Recognition of an ArsR-type helix-turn-helix domain by an antibody Fv

A leucine, set beside a proline near the start of a helix, marked this site on an HTH arsR-type domain-containing protein from the Terrabacteria group. Around it lay polar side chains, several arginines and a strand bearing a methionine.

Target sequence: MEVEPGVAAAAELFKILGSEPRLTLLRFIRTAPSTVGTIADATGMSQPLVSQHLRTLRQAGLVAATRSGKEMTYRLSDDHVAHVIDDAIAHTQEPRTAASAHPPQTTTEHHRTKDTP

Starting antibody: VH: EVKLLESGPGLVQPSQTLSLTCTVSGFSGTYYYNSWVRQPPGKGLEWIAAIDDEDIKSYNSALKSRLSINRDTSKSQVFLKMNSLQTEDTAIYFCTREDFSNDRHYWGPGTMVTVSS VL: DIQMTQSPPSLSASLGDKVTITCQASQDVENDLAWYQQKPGKAPRQLIRYASKLQLGTPSRFSGSGSGRDFSFSISNVASEDIASYYCLQEWDPYTFGAGTKLEIK

Structure prediction before any mutation:
């Protein structure tokens, strides 16, 4: 029996969102639509790595790019994407009880460079 | 020194499944994109599929229904399967890897696959 | 999928000539456009990425330009070692090669 199409698509979406670098990019873009260069500067990632993450996010429908002159500006695709990200972050910051579960597991990859190319 | 080496069956019959392996040695990067590219004799290059360091997969849309890409990080290998082979699938198959940290690209020498009765 | 229209399909040049190859994308690919050289019997080699950025080891007589949908690749002072096929590749969504241009030296 195949998984329902909507559930399968949502599972793939969460796999893509389960990346600390990509969540970092999405949070930054949420505050202001941004170019690849601006994102690379702000996050400390190399431009090739930012471009690859943006391609992954664009193909998943999580960001959209629009041309402004010679540059592309990236923004979140819609309010649903913004709400999912906001709710996930808010949930992880809720106080836990004394009989607590483990904290959410976050695996932070170091930014590749402190200087962007 | 980074090296990529493709291995495969050489000669296969129509309707069979192609299995290709790319073995990667000497690669020390964290962030990469590994692609398969084919070239029919006397013709141009055709990108087929890719898998990144997080198991995000991409496929050529015309071939997608017949393709599966996977990797085994413990053996530093990337695998391609293509079902329902046809004579038009005869080509040299190349493995290639992009390293996003240093903007370098690596190519294997390719392996010839002939689909013939 | 994004289609890449590369022209000309073949090109004949004399040593020392300047040659130009073009690629047009069916949609905006920003500057996610690379140029590859493939000598007979060899694997391709990336010469240029991001439309105009020369890769390590690429001679300065090679150049690329363009953004959006229209891209050009030029070789100044063509040399005998430049006999090869040349391909553009868009890296925007997901990857598509142009049909290629075969360069011959007359």
């Amino acid at each position: 029996m195949e998984v329902e199409p909507g559930v399968a698509a949502a599972a793939e979406l969460f796999k893509i969102l389960g990346s600390e670098p990509r969540l970092t990019l999405l949070r930054f873009i949420r505050t202001a639509p941004s170019t690849v260069g601006t994102i690379a500067d702000a996050t400390g990632m190399s431009q090739p790595l930012v471009s690859q993450h943006l391609r992954t996010l664009r193909q998943a429908g999580l960001v959209a790019a629009t041309r402004s002159g010679k540059e592309m500006t990236y923004r979140l695709s819609d309010d649903h994407v913004a709400h999912v990200i906001d709710d996930a972050i808010a949930h992880t910051q809720e106080p836990r009880t004394a009989a607590s579960a483990h904290p959410p597991q976050t695996t932070t990859e170091h930014h590749r460079t402190k200087d962007t190319p | 020194e980074v090296k990529l080496l493709e291995s495969g069956p050489g000669l296969v019959q129509p309707s069979q499944t192609l299995s290709l392996t790319c073995t990667v040695s000497g690669f020390s990067g964290t962030y990469y994109y590994n692609s398969w590219v084919r070239q029919p004799p006397g013709k141009g290059l055709e990108w087929i599929a890719a898998i990144d360091d997080e198991d995000i997969k991409s496929y050529n849309s015309a071939l997608k229904s017949r393709l599966s890409i996977n990797r085994d990080t413990s053996k530093s290998q990337v695998f391609l399967k293509m079902n329902s082979l046809q004579t038009e699938d005869t080509a040299i198959y190349f493995c290639t890897r992009e390293d996003f940290s240093n903007d370098r690209h690596y190519w294997g020498p390719g392996t010839m696959v002939t689909v013939s009765s | 999928d994004i289609q890449m229209t590369q022209s000309p399909p073949s090109l004949s040049a004399s040593l020392g000539d300047k040659v130009t190859i073009t690629c047009q994308a069916s949609q905006d690919v920003e500057n996610d456009l690379a140029w590859y050289q493939q000598k007979p019997g060899k694997a391709p080699r990336q010469l240029i990425r991001y439309a105009s950025k020369l890769q390590l080891g690429t001679p300065s007589r090679f150049s690329g330009s363009g953004s959006g949908r229209d891209f050009s690749f030029s070789i100044s002072n063509v040399a005998s070692e430049d006999i090869a096929s040349y391909y553009c590749l868009q890296e925007w969504d997901p990857y598509t090669f142009g049909a290629g241009t075969k360069l011959e030296i007359k």

Every structure and change in binding described here was computed, and none was measured. Numbering runs sequentially along each chain. Antibody residues are marked VH or VL, and each candidate was compared with the parent sequence, the best design up to that point.

Candidate 1. VH received two swaps, Y to T at position 33 and D to E at position 103. The tyrosine had rested against target Q52, and the aspartate against target P48. The candidate was predicted to bind about as avidly as the parent, which was kept. VH E103 still reached the proline, while VH T33 only grazed the glutamine, suggesting that the aromatic ring was dispensable.

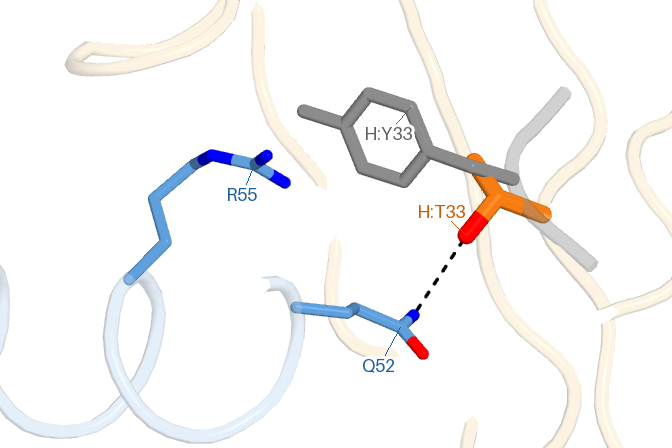
VH Y33T near target Q52 and R55, with the old side chain gray, the new one orange and target residues blue. Here and below, any dashes link polar atoms that lie close in one sampled model; some don't hold up in repeat predictions, and the text doesn't count them.

Candidate 2. The swaps were Y to S at VH position 31, which had contacted target L49, and E to K at VL position 91, whose backbone had hydrogen-bonded to target R55. Predicted binding became neither stronger nor weaker, so the parent stayed. The serine scarcely reached the leucine, but the bond to R55 survived. A main-chain bond needs no particular side chain, which may explain why the charge reversal was tolerated.

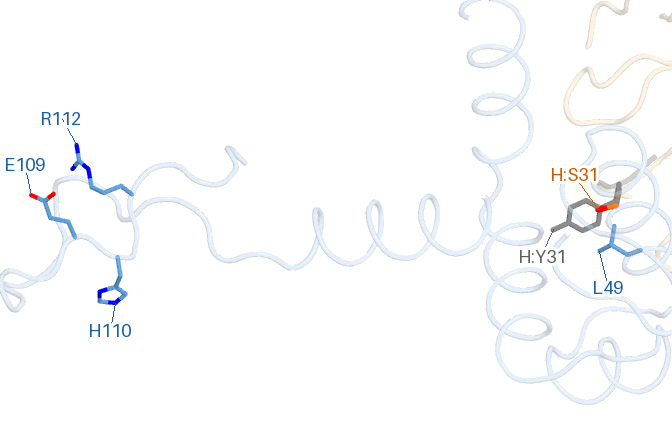
VH Y31S beside target L49, E109, H110 and R112.

Candidate 3. E to R at VH position 54 accompanied D to N at VL position 28 and Y to L at VL position 50. The glutamate had formed a salt bridge with target R22 and a hydrogen bond with target S19. The aspartate had paired with target R67 and touched M72, and the tyrosine had lain against target P48. The set appeared strongly unfavorable to predicted binding and was dropped. VL L50 kept the proline contact, but VH R54 bonded only to the backbone of target G18, and VL N28 fell almost out of contact. Losing both original salt bridges was the probable cost, even though VH D52 took up R22.

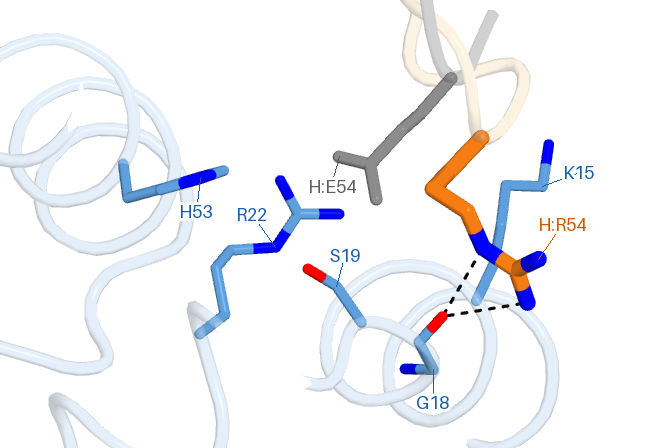
VH E54R among target K15, G18, S19, R22 and H53.

Candidate 4. S to D at VH position 101, which had no steady contact, was combined with W to V at VL position 92. The tryptophan had lain against target R58, A65, M72 and Y74, with a backbone hydrogen bond to R58. This candidate was expected to bind far less avidly than the parent and was discarded. No reliable bound arrangement emerged. Valine probably could not cover the surface spanned by the indole ring, although the added aspartate may have contributed.

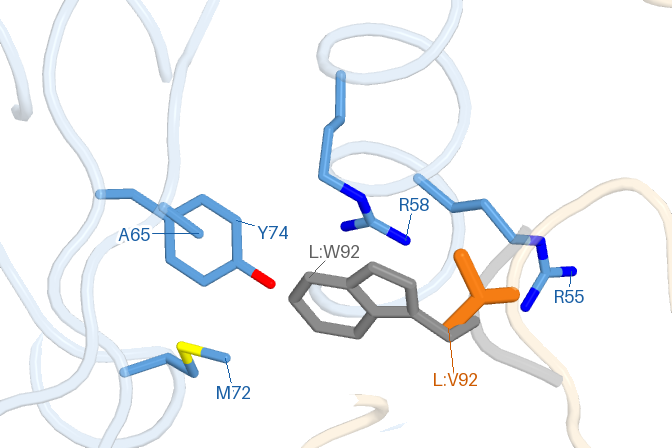
VL W92V, laid onto the parent's pose, with target R55, R58, A65, M72 and Y74.

Candidate 5. VH took E to I at position 54, the partner of target S19 and R22, and D to Y at position 103, beside target P48. Predicted binding became weaker, and the parent stood. The tyrosine maintained the proline contact, while the isoleucine leaned on R22 with no means of pairing with its charge or bonding to S19. Together with candidate 3, this pointed to a preference for an acid at VH position 54, though neither tested that swap alone.

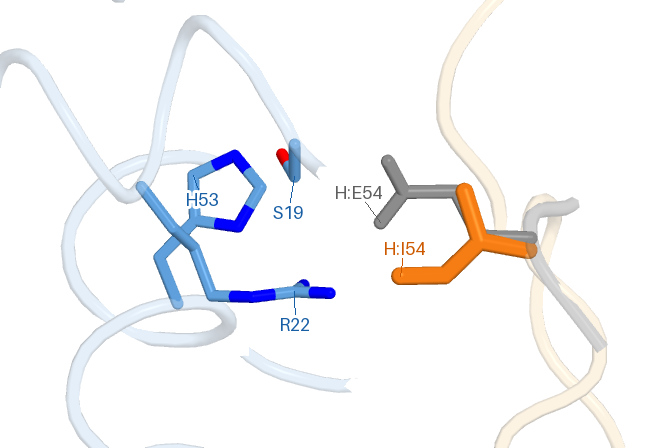
VH E54I beside target S19, R22 and H53.

Candidate 6. The swaps were D to V at VH position 52, D to M at VH position 103 and E to Y at VL position 30. The old residues had, respectively, brushed target Q52, contacted target P48 and contacted target M72. The combination seemed highly unfavorable to modelled binding and was not retained. The methionine reached P48 and Q52, the tyrosine stayed on M72, and the valine grazed target T56. The antibody as a whole shifted, however, losing hydrogen bonds to target S19 and K15. That displacement may account for the outcome, but it could not be traced to one swap.

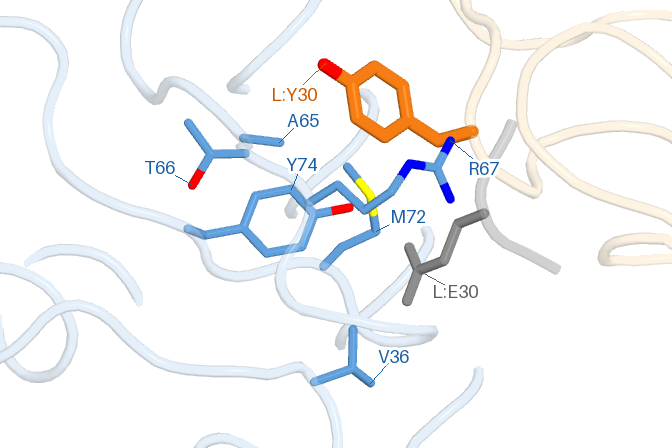
VL E30Y near target A65, R67, M72 and Y74.

Candidate 7. F to R at VH position 100 was paired with D to T at VL position 28. The phenylalanine had nestled against target P48, L49 and Q52, its backbone bonded to target S46, and the aspartate had paired with target R67. The candidate was predicted to bind much less avidly, leaving the parent in place. The complex could not be modelled with confidence. A charge on the largely nonpolar patch, the loss of the salt bridge, or both could have been responsible.

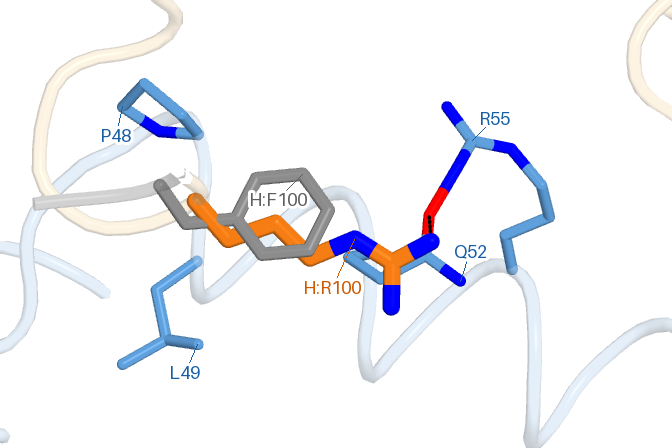
VH F100R with target P48, L49, Q52 and R55.

Candidate 8. VH received S to T at position 58, which had just brushed target Q59, and S to K at position 101, which had no persistent partner. The expected effect on binding was negligible, and neither swap was kept. The threonine remained marginal and the lysine found no steady contact, as is common at the fringe of an interface.

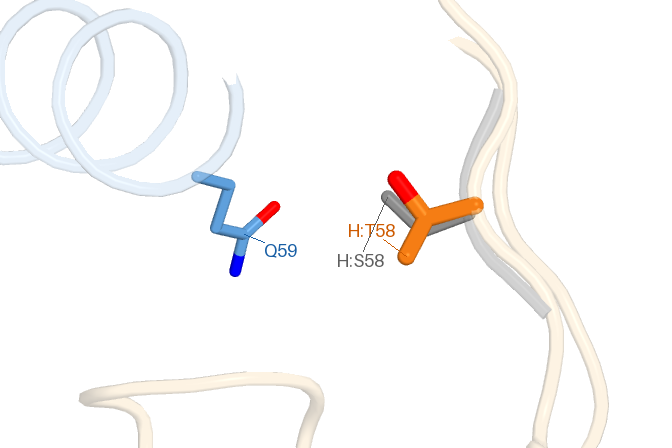
VH S58T beside target Q59.

Candidate 9. Y to E at VH position 31 and F to A at VH position 100 replaced two rings that had touched target L49, while E to F at VL position 30 altered a contact with target M72. The trio appeared inconsequential for predicted binding, so the parent continued. VH E31 still met L49, and VL F30 lay against M72 and R67. VH A100 lost the packing on target P48 and Q52, but kept the S46 bond, stayed against L49 and added a main-chain bond to it. Backbone bonding may have offset the missing bulk.

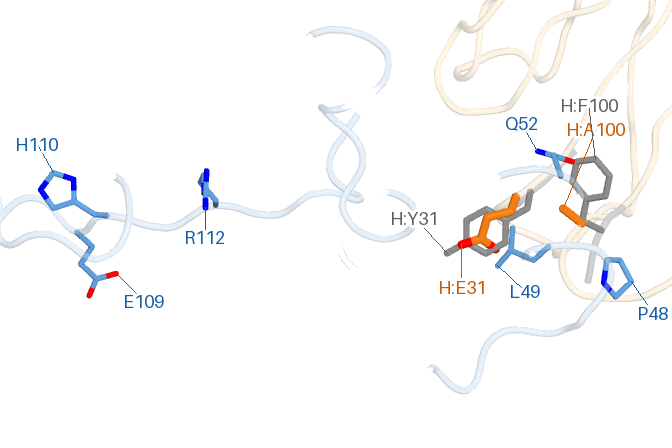
VH F100A and Y31E with target P48, L49, Q52, E109, H110 and R112.

Candidate 10. The swaps were D to G at VH position 55, F to L at VH position 100 and D to E at VL position 32. VH D55 had made a backbone bond to target K15, VH F100 had covered target P48, L49 and Q52, and VL D32 had lacked a steady partner. The candidate was expected to bind more avidly and became the parent sequence, with all three swaps. The glycine made no lasting contact, while the leucine preserved the phenylalanine's contacts, including the S46 bond. VL E32, longer by one methylene, now hydrogen-bonded to target S51, and VL Y50 met target Q47. The added reach plausibly helped, although no swap was isolated.

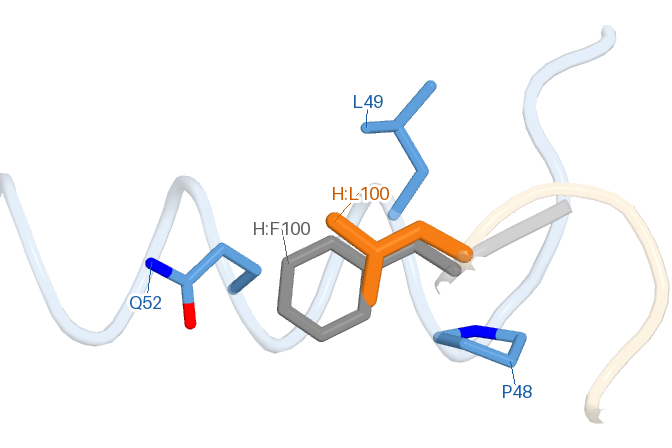
VH F100L against target P48, L49 and Q52.

Candidate 11. VH took Y to S at position 33, against target Q52, and I to L at position 56, by then only skimming target I16, R22 and T56. Computed binding grew neither appreciably stronger nor weaker, and the parent was retained. Both new side chains made only glancing contacts. As in candidate 1, a small hydroxyl-bearing residue seemed sufficient at VH position 33.

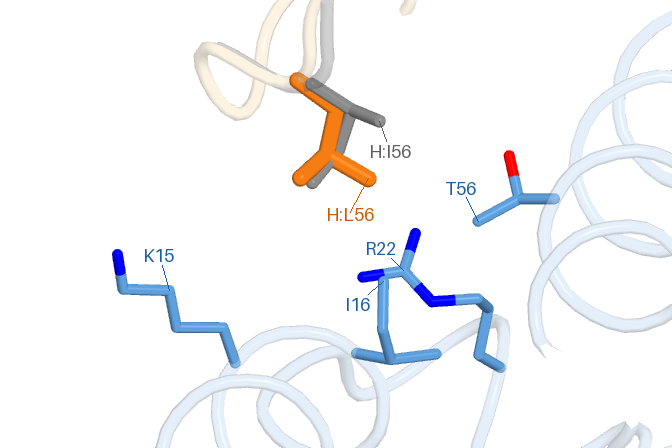
VH I56L among target K15, I16, R22 and T56.

Candidate 12. L to I at VH position 100, on the target's P48 and L49 patch, came with E to D at VL position 32, the partner of target S51. The pair seemed unfavorable to predicted binding and was set aside. The isoleucine still packed on the patch but lost the backbone bond to target S46. The aspartate no longer reached S51, and the bond from VH E54 to target S19 also disappeared. Branching close to the main chain may have disturbed the loop, though the shorter acid could equally have been the cause.

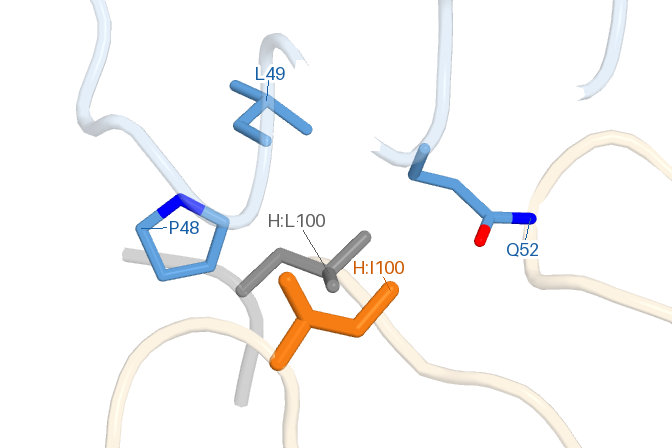
VH L100I against target P48, L49 and Q52.

Candidate 13. VL received E to Y at position 32, which had bonded to target S51, and Y to I at position 95, which in this parent only grazed target R55. The candidate was predicted to bind about as avidly as the parent and did not replace it. The isoleucine remained marginal, while VL Y32 both bonded to S51 and packed against it. Reaching the serine with a polar group apparently mattered more than carrying a charge.

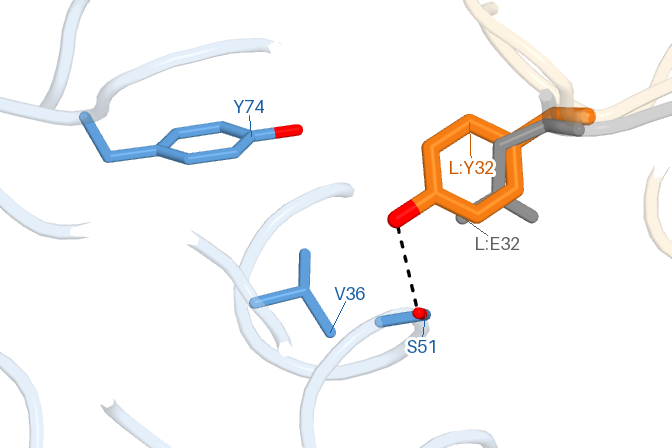
VL E32Y with target V36, S51 and Y74.

Candidate 14. D to Y at VH position 53, which had no steady contact, was joined by E to R at VL position 91, whose backbone had bonded to target R55. Binding was predicted to become stronger, and both swaps passed into a new parent sequence. VH Y53 packed against target L49 and H53 and hydrogen-bonded to the histidine, while VL R91 kept the backbone bond. VL E30 gained a bond to the backbone of target M72, and VL P94 and Y95 settled against target Q59 and R55, respectively. The tyrosine, offering both a ring and a hydroxyl, was the more obvious contributor, but the swaps were not separated.

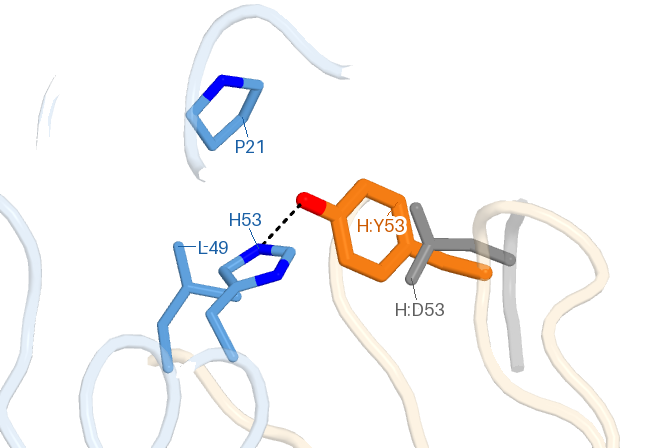
VH D53Y beside target P21, L49 and H53.

Candidate 15. VL took E to Y at position 30, which had touched target M72 and bonded to its backbone, and Y to L at position 95, which had packed on and bonded to target R55. The pair appeared to matter little for modelled binding, and the parent was kept. Both hydrogen bonds were lost, but VL Y30 lay against M72 and R67, and that packing may have compensated. Its tolerance here suggested that this tyrosine alone did not explain candidate 6.

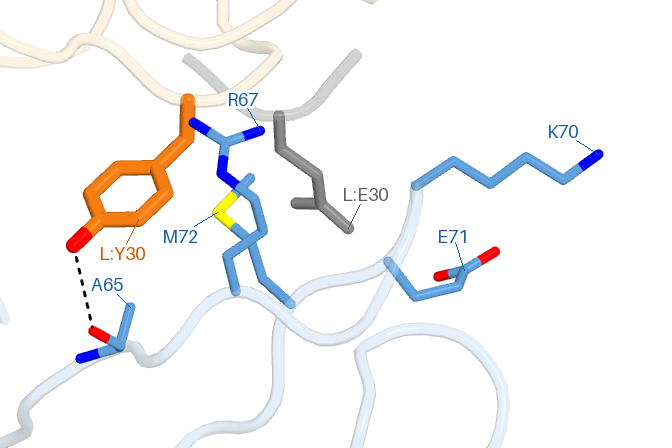
VL E30Y near target A65, R67, K70, E71 and M72.

Candidate 14 was the best overall, with a confidently modelled interface and predicted binding far stronger than that of the starting antibody. It carried VH D53Y, D55G and F100L, together with VL D32E and E91R.

Final antibody: VH: EVKLLESGPGLVQPSQTLSLTCTVSGFSGTYYYNSWVRQPPGKGLEWIAAIDYEGIKSYNSALKSRLSINRDTSKSQVFLKMNSLQTEDTAIYFCTREDLSNDRHYWGPGTMVTVSS VL: DIQMTQSPPSLSASLGDKVTITCQASQDVENELAWYQQKPGKAPRQLIRYASKLQLGTPSRFSGSGSGRDFSFSISNVASEDIASYYCLQRWDPYTFGAGTKLEIK

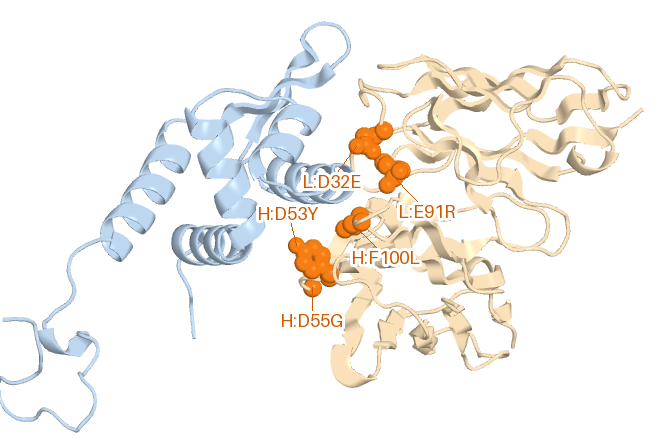
The final complex, with the target pale blue, the antibody pale orange and side chains that differ from the start shown as orange spheres.

The predictions favored a binder that covered two largely nonpolar patches and supplied acids to the flanking arginines. At target P48 and L49, they favored an uncharged residue at VH position 100 that preserved the backbone bond to S46, leucine in the best design, with tyrosine at VH position 53 extending the cover to H53. The patch around target A65, M72 and Y74 appeared to need the broad ring of VL W92. VH E54 and VL D28 suited target R22 and R67, and target S51 was best served by a long polar side chain at VL position 32. VH positions 31, 33 and 58 and VL positions 30, 91 and 95 were more permissive. Because swaps always came in groups, the cautions remain inferences: avoid removing either flanking acid, shrinking the tryptophan, or placing arginine or isoleucine at VH position 100.